The starting design is an antibody Fv, with a heavy chain (HC) and a light chain (LC), set against an acidic helical face of a bacterial HicB family antitoxin. Every structure and effect described here is computed by prediction rather than measured.

Target: MKREFMVYIQWDAESKMFIGTVPALPAAHSYAPTIELLRENIKEAIELVLEDHGESYEDMPTFISLESISIAG

Starting design: VH: EVQLQQSGAELVRAGSSVKMSCKASGYSFTRSRMNWVKQRPGQGLEWIGYIRPSLDEAKYNEKFKGKTTLTVDKSSSTAYMQLRSLTSEDSAVYFCARILIGTGPMALDYWGQGTTLTVSS VL: DISMTQGTSSLSARLGDRVTISCRASQDVYGALNWYQQKPDGTVSLLIYYASNLHSGVPSRFSGSGSGTDYSLTISTLEQEDIATYFCQQILDYPWTFGGGTKLEIK

The two are predicted to dock like this:
Amino acid sequence: MKREFMVYIQWDAESKMFIGTVPALPAAHSYAPTIELLRENIKEAIELVLEDHGESYEDMPTFISLESISIAG
Amino acid sequence: EVQLQQSGAELVRAGSSVKMSCKASGYSFTRSRMNWVKQRPGQGLEWIGYIRPSLDEAKYNEKFKGKTTLTVDKSSSTAYMQLRSLTSEDSAVYFCARILIGTGPMALDYWGQGTTLTVSS
Amino acid sequence: DISMTQGTSSLSARLGDRVTISCRASQDVYGALNWYQQKPDGTVSLLIYYASNLHSGVPSRFSGSGSGTDYSLTISTLEQEDIATYFCQQILDYPWTFGGGTKLEIK
Repeated sequence: MKREFMVYIQWDAESKMFIGTVPALPAAHSYAPTIELLRENIKEAIELVLEDHGESYEDMPTFISLESISIAG
Repeated sequence: EVQLQQSGAELVRAGSSVKMSCKASGYSFTRSRMNWVKQRPGQGLEWIGYIRPSLDEAKYNEKFKGKTTLTVDKSSSTAYMQLRSLTSEDSAVYFCARILIGTGPMALDYWGQGTTLTVSS
Repeated sequence: DISMTQGTSSLSARLGDRVTISCRASQDVYGALNWYQQKPDGTVSLLIYYASNLHSGVPSRFSGSGSGTDYSLTISTLEQEDIATYFCQQILDYPWTFGGGTKLEIK
């Protein structure tokens, strides 16, 4: 089972919270007013998803990159 | 409906130990942290610690390390707190309260009714 | 440890008043702050999480605000059922700590 997971972190100005999602484990997500608290929340969310579905994630896609793609605007 | 049902009031001697319980229902017990909070009469609240049932891992406020042991029984959805070497300072109401992992904020969103502990000399 | 101070331990107000309860942290807590209500019978409930977010089922007359070290709980129109003690709690750093509470009474 993989021990490191990439977390995509965004700031939401309306709620004044950081939002974390885990591309490899879409069911794992959380929010918190600080990045440090978010890391704690996300770690627990990941652990819970793996406990519920651990065998289902044996063939997870490998992370390669996050990229920006420009469009007209 | 989420419910946290705590064990009844305890009257115990100084120097002894006590173990109180918090039975959870209405949600998945393993999807939470179970916290414990102390309230002495006329005083504020003190966070004792929490336990994660899924991992059987506890985190303690340093003030309560050595005094307390947090455990769980997953099969009965029950959290336990043991207090040892009791003194009059341990006379208080003790609450269990949950934090829901994953979809909830880091907040104690449901509380038990409290267990009153009286320590006699 | 982060200490939390509620400067007013007891507050009296009339029904219908706007009431504000203050909470100060010994350092910035960046909105990592929750509010709880303890009714006279001892029952405790969550009101506000992360400084300003209303917990499900809490009446809209309750609101939270603040930043940095200074936070407030406001009841826009005081009702009889709001007789209680109100506690703030910081969750920025362990050990988590509560304010000393503000007992709210109707005069």

Numbering is sequential along each chain, and residues without HC or LC belong to the target. HC R31, HC R33 and HC R52 form salt bridges with D52, E40/E44 and E44/E47, respectively. HC I101 rests on E44 and L48, and HC M106 on L37. LC Y50 covers M17, Y31, A32, P33 and L37, hydrogen-bonding to N41 and the Y31 backbone. LC Y94 hydrogen-bonds to E40, and LC Y30 lies against T34. This design is the initial reference, the best so far, on which each variant is built.

## Variant 1

HC R31 pairs with D52 and rests on L48, while HC G104 grazes Y31. What does HC R31->Q + HC G104->L do?

Predicted binding is reduced, and no reliable pose emerges. Glutamine cannot form the salt bridge, and leucine may crowd the CDR-H3 loop.

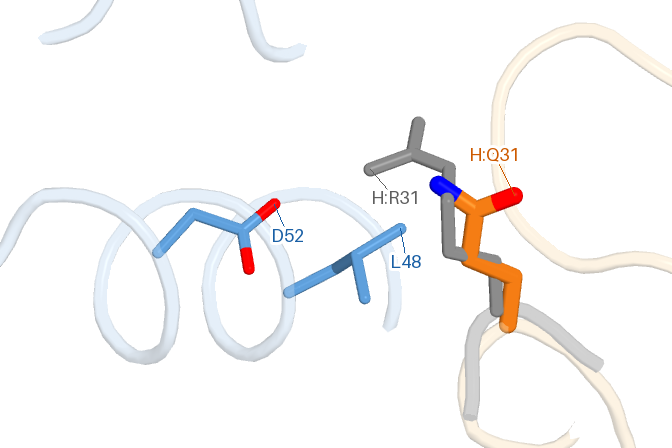
HC R31->Q near L48 and D52, with the old side chain gray, the new one orange and target residues blue. Each close-up shows one of several predicted models, with close polar atoms joined by dashes; a bond that most other predictions lack is treated as absent in the text.

## Variant 2

HC M106 leans on L37, and LC A32 brushes P33 and L37. How does HC M106->W + LC A32->L fare?

It is predicted to bind worse, with its placement uncertain. Two larger side chains may overfill the space around L37.

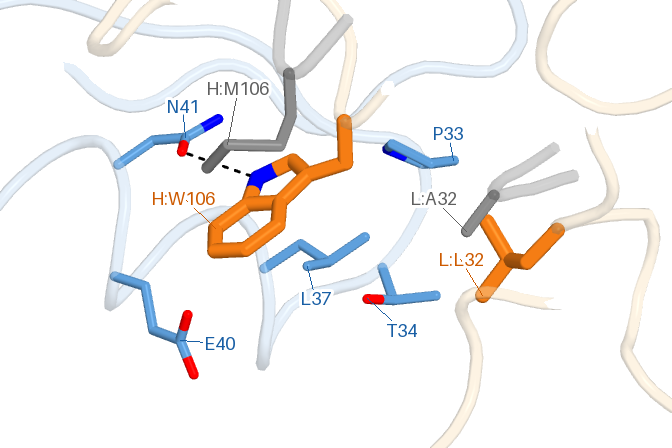
HC M106->W + LC A32->L with P33, T34, L37, E40 and N41.

## Variant 3

HC P105 skims Y31, LC H55 has no lasting contact, and LC L92 grazes T34. What follows from HC P105->K + LC H55->A + LC L92->Q?

Predicted binding is improved, and this becomes the reference. LC Q92 hydrogen-bonds to T34, while the other two positions gain no contacts. The HC G104 backbone now bonds to N41 and LC I91 meets L37, although LC Y50 loses its bond to the Y31 backbone. An amide plausibly suits threonine's hydroxyl better than leucine does, but the three replacements share the credit.

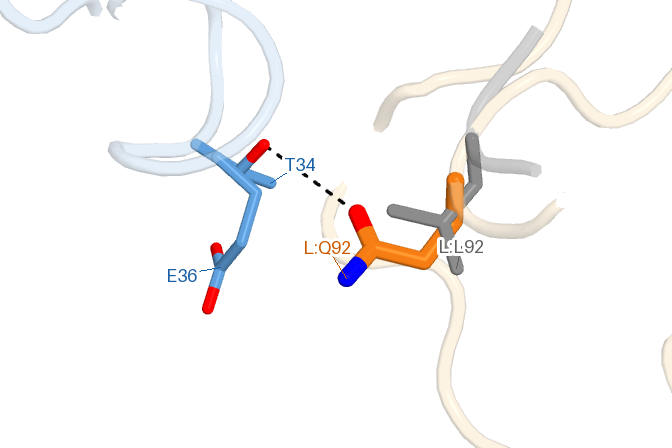
LC L92->Q with T34 and E36.

## Variant 4

Neither HC E57 nor LC D93 consistently touches the target. Does HC E57->T + LC D93->G matter?

Predicted binding is essentially unchanged, so the reference stays. Neither new residue engages the target, and LC Q92 loses its bond to T34. Removing these acids brings no evident net gain.

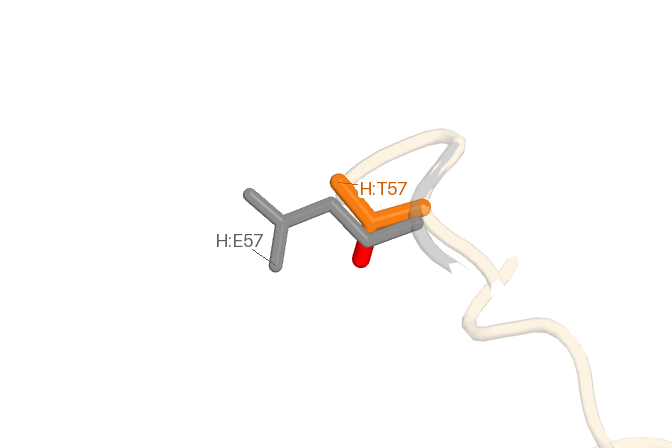
HC E57->T, with no target residue close enough to draw.

## Variant 5

HC D56, like LC D93, lacks a steady contact. What about HC D56->G + LC D93->G?

The pair is predicted to be about neutral and is not kept. Neither glycine makes a lasting contact, and the bond from LC Q92 to T34 disappears again, suggesting that the shared LC G93 loosens its neighbor.

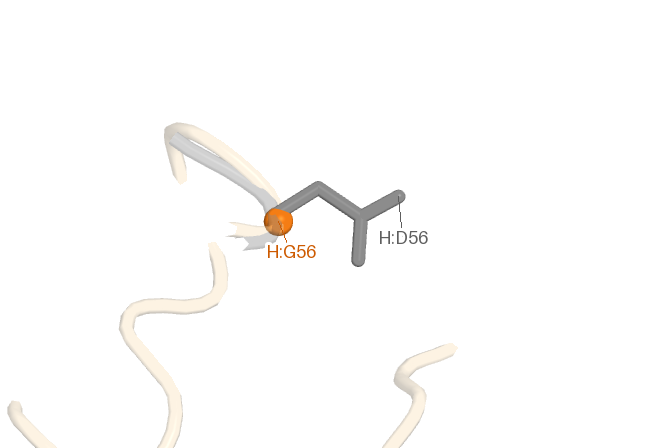
HC D56->G, with no target residue in drawing range.

## Variant 6

Framework residue LC Y49 brushes Y31, LC I91 sits on L37, and LC Q92 bonds to T34. What is the effect of LC Y49->K + LC I91->F + LC Q92->E?

Predicted binding is greatly reduced, with no dependable pose. Glutamate may be repelled by E36, and phenylalanine may be too bulky beside L37.

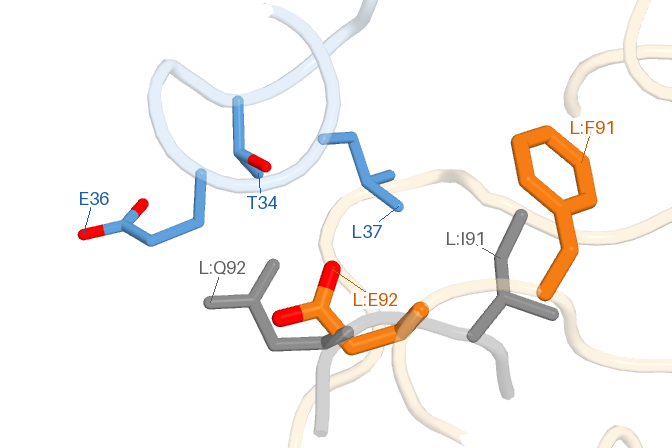
LC Q92->E + LC I91->F with T34, E36 and L37.

## Variant 7

HC I101 contacts E44 and L48, the HC G104 backbone bonds to N41, and LC Y30 rests on T34. How does HC I101->R + HC G104->Y + LC Y30->W compare?

It is predicted to bind far worse and cannot be placed reliably. Arginine gives up a compact hydrophobic contact, and tyrosine may not fit where the backbone approaches N41.

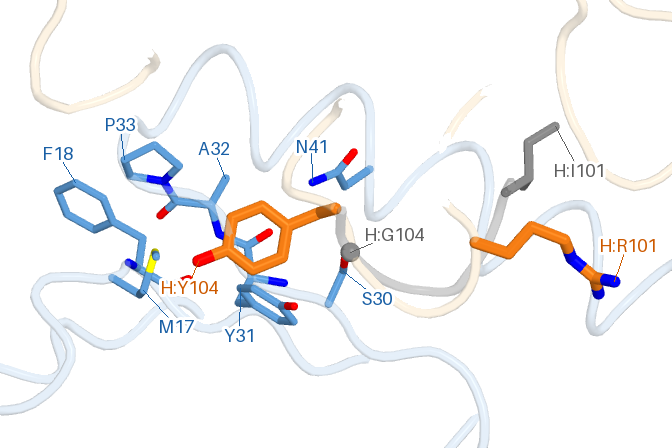
HC G104->Y + HC I101->R laid onto the reference pose, with M17, S30, Y31 and N41 among the residues drawn.

## Variant 8

HC I101 lies on E44 and L48, HC G102 grazes L48, and LC Y49 skims Y31. What comes of HC I101->V + HC G102->L + LC Y49->I?

The combination is predicted to be strongly deleterious, leaving the pose unresolved. Valine may fall short of L48, or losing glycine may distort the loop.

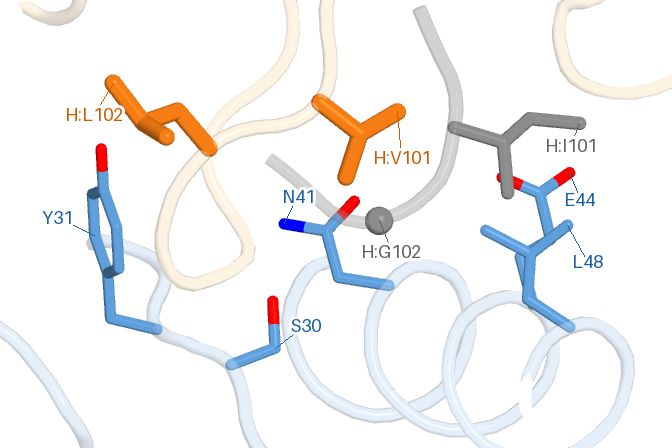
HC I101->V + HC G102->L laid onto the reference pose, with Y31, N41, E44 and L48.

## Variant 9

HC D56 and HC L100 have no steady partners, while LC Y30 contacts T34. Where does HC D56->G + HC L100->E + LC Y30->W lead?

It is predicted to bind better and becomes the reference. LC W30 still rests on T34, and the other two remain unengaged, so the contacts do not explain the gain. Tryptophan is evidently tolerated, which points to the CDR-H3 replacements in variant 7.

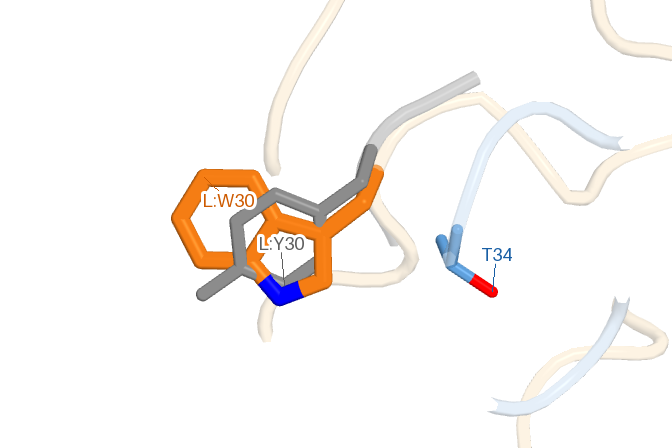
LC Y30->W beside T34.

## Variant 10

HC R52 pairs with E44 and E47, LC G31 brushes P33, and LC Y94 bonds to E40. What does HC R52->P + LC G31->V + LC Y94->L bring?

Predicted binding is sharply reduced, and the placement is uncertain. Proline and leucine cannot supply the polar contacts these glutamates had, a likely cause.

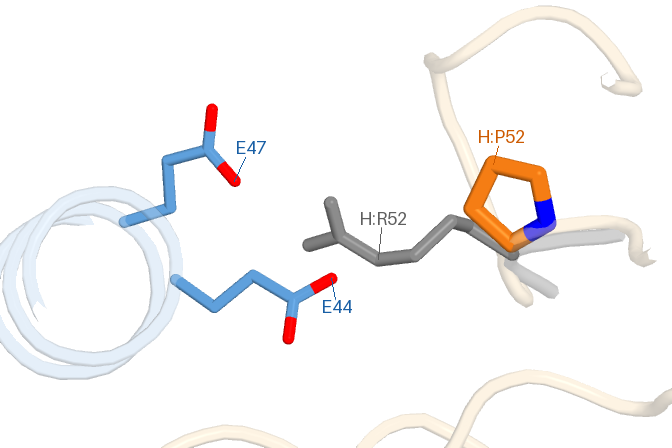
HC R52->P laid onto the reference pose, with E44 and E47.

## Variant 11

HC R31 meets L48 and D52, HC G104 bonds to N41, and LC I91 touches L37. How does HC R31->Y + HC G104->A + LC I91->V perform?

It is predicted to bind much worse, without a trustworthy pose. The lost charge, an added methyl near N41 and shorter reach toward L37 could each contribute.

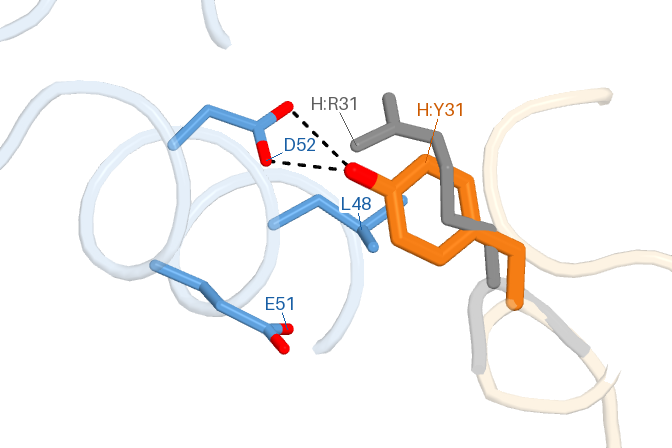
HC R31->Y with L48, E51 and D52.

## Variant 12

With HC I101 on E44 and L48 and HC G104 bonded to N41, what does HC I101->V + HC G104->A do?

Predicted binding is greatly reduced, and no clear pose forms. Each replacement amounts to one methyl group, suggesting a tight fit for this loop, though neither is tested alone.

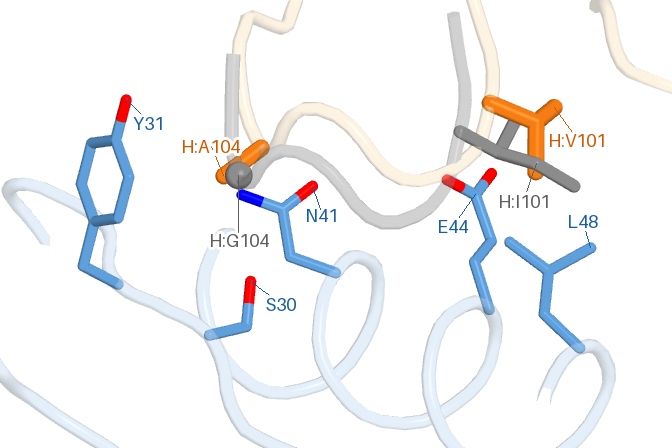
HC G104->A + HC I101->V with S30, Y31, N41, E44 and L48.

## Variant 13

HC L55 grazes E47, and LC Y94 both rests on and bonds to E40. What results from HC L55->D + LC Y94->R?

The pair is predicted to be strongly deleterious. LC R94 forms a salt bridge with E40, but HC D55 has no steady contact. HC R52 loses its bridge to E44, LC I91 leaves L37, and LC Q92 loses its bond to T34. The tyrosine ring may help position the Fv, and aspartate may be unwelcome near E47.

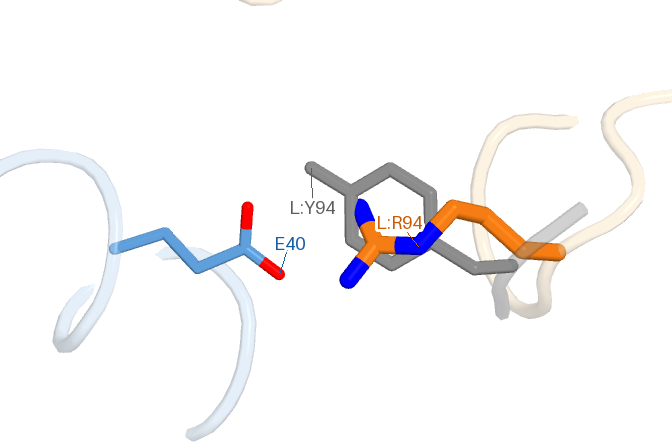
LC Y94->R with E40.

## Variant 14

HC E57 has no lasting contact, and LC W30 lies against T34. How does HC E57->T + LC W30->G turn out?

Predicted binding is improved, making this the reference. HC T57 stays unengaged, and LC G30 only brushes P33 and T34. However, LC Q92 gains a hydrogen bond to E36, and HC M106 now also contacts E40. Removing the ring may let these neighbors settle closer, although the threonine could contribute too.

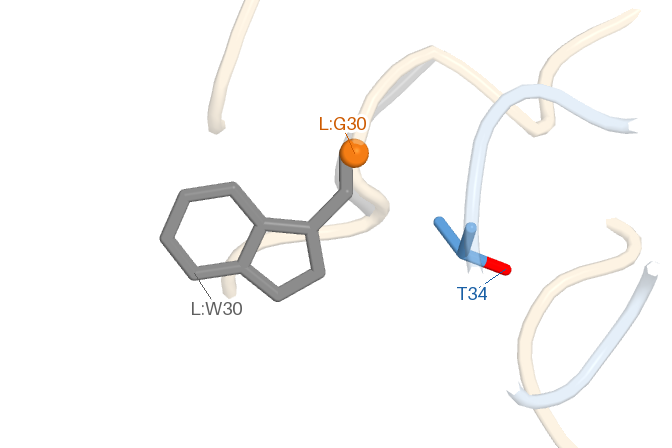
LC W30->G beside T34.

## Variant 15

HC R31 engages L48 and D52, HC M106 rests on L37 and E40, and LC Q92 bonds to T34 and E36. What happens with HC R31->K + HC M106->R + LC Q92->L?

It is predicted to bind far worse. HC K31 keeps both contacts, and HC R106 forms salt bridges with E40 and E44 and a hydrogen bond to N41. Yet HC R33 loses its bridge to E40, HC R52 its bridge to E44, and LC Y50 its contact with L37. LC L92 merely grazes T34 and L37. The new arginine probably competes with the existing ones, while leucine forfeits both hydrogen bonds.

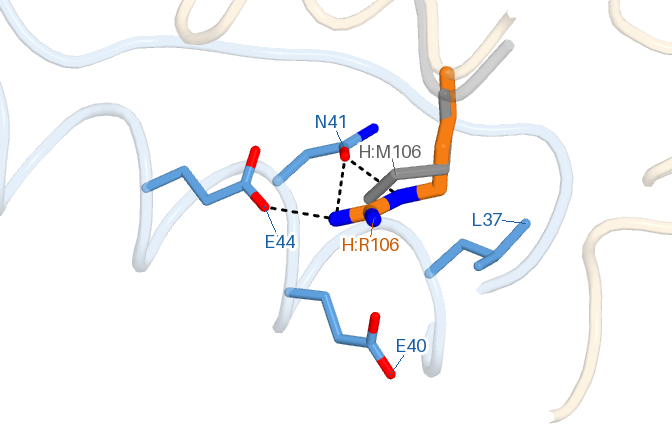
HC M106->R with L37, E40, N41 and E44.

## What the predictions favor

The best design is variant 14, carrying HC D56->G + HC E57->T + HC L100->E + HC P105->K + LC Y30->G + LC H55->A + LC L92->Q. It is predicted to bind far better than the start, with moderate confidence in the modelled interface.

Final design: VH: EVQLQQSGAELVRAGSSVKMSCKASGYSFTRSRMNWVKQRPGQGLEWIGYIRPSLGTAKYNEKFKGKTTLTVDKSSSTAYMQLRSLTSEDSAVYFCARIEIGTGKMALDYWGQGTTLTVSS VL: DISMTQGTSSLSARLGDRVTISCRASQDVGGALNWYQQKPDGTVSLLIYYASNLASGVPSRFSGSGSGTDYSLTISTLEQEDIATYFCQQIQDYPWTFGGGTKLEIK

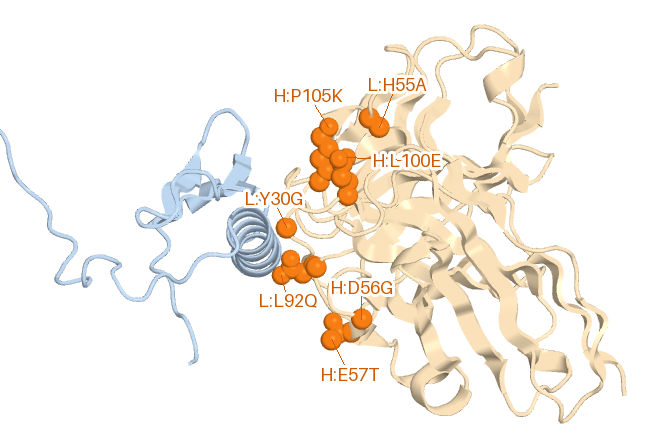
The final complex, with the target pale blue, the binder pale orange and side chains that differ from the start as orange spheres.

Because replacements come in groups, these preferences are inferences. The predictions favor positive charges at HC R31, HC R33 and HC R52, facing D52, E40, E44 and E47. They favor medium-sized hydrophobic side chains at HC I101, HC M106 and LC I91 against L48 and L37, and glycine at HC G104, whose backbone meets N41. LC Y50 and LC Y94 supply rings that both pack and hydrogen-bond, to N41 and E40 respectively, while the neutral amide of LC Q92 suits T34 and E36. No ring is needed at LC 30.

They disfavor extra bulk around L37, resizing HC I101 or HC G104, and new acids beside E36 or E47. Even on this acidic face, they disfavor added arginines that displace established contacts.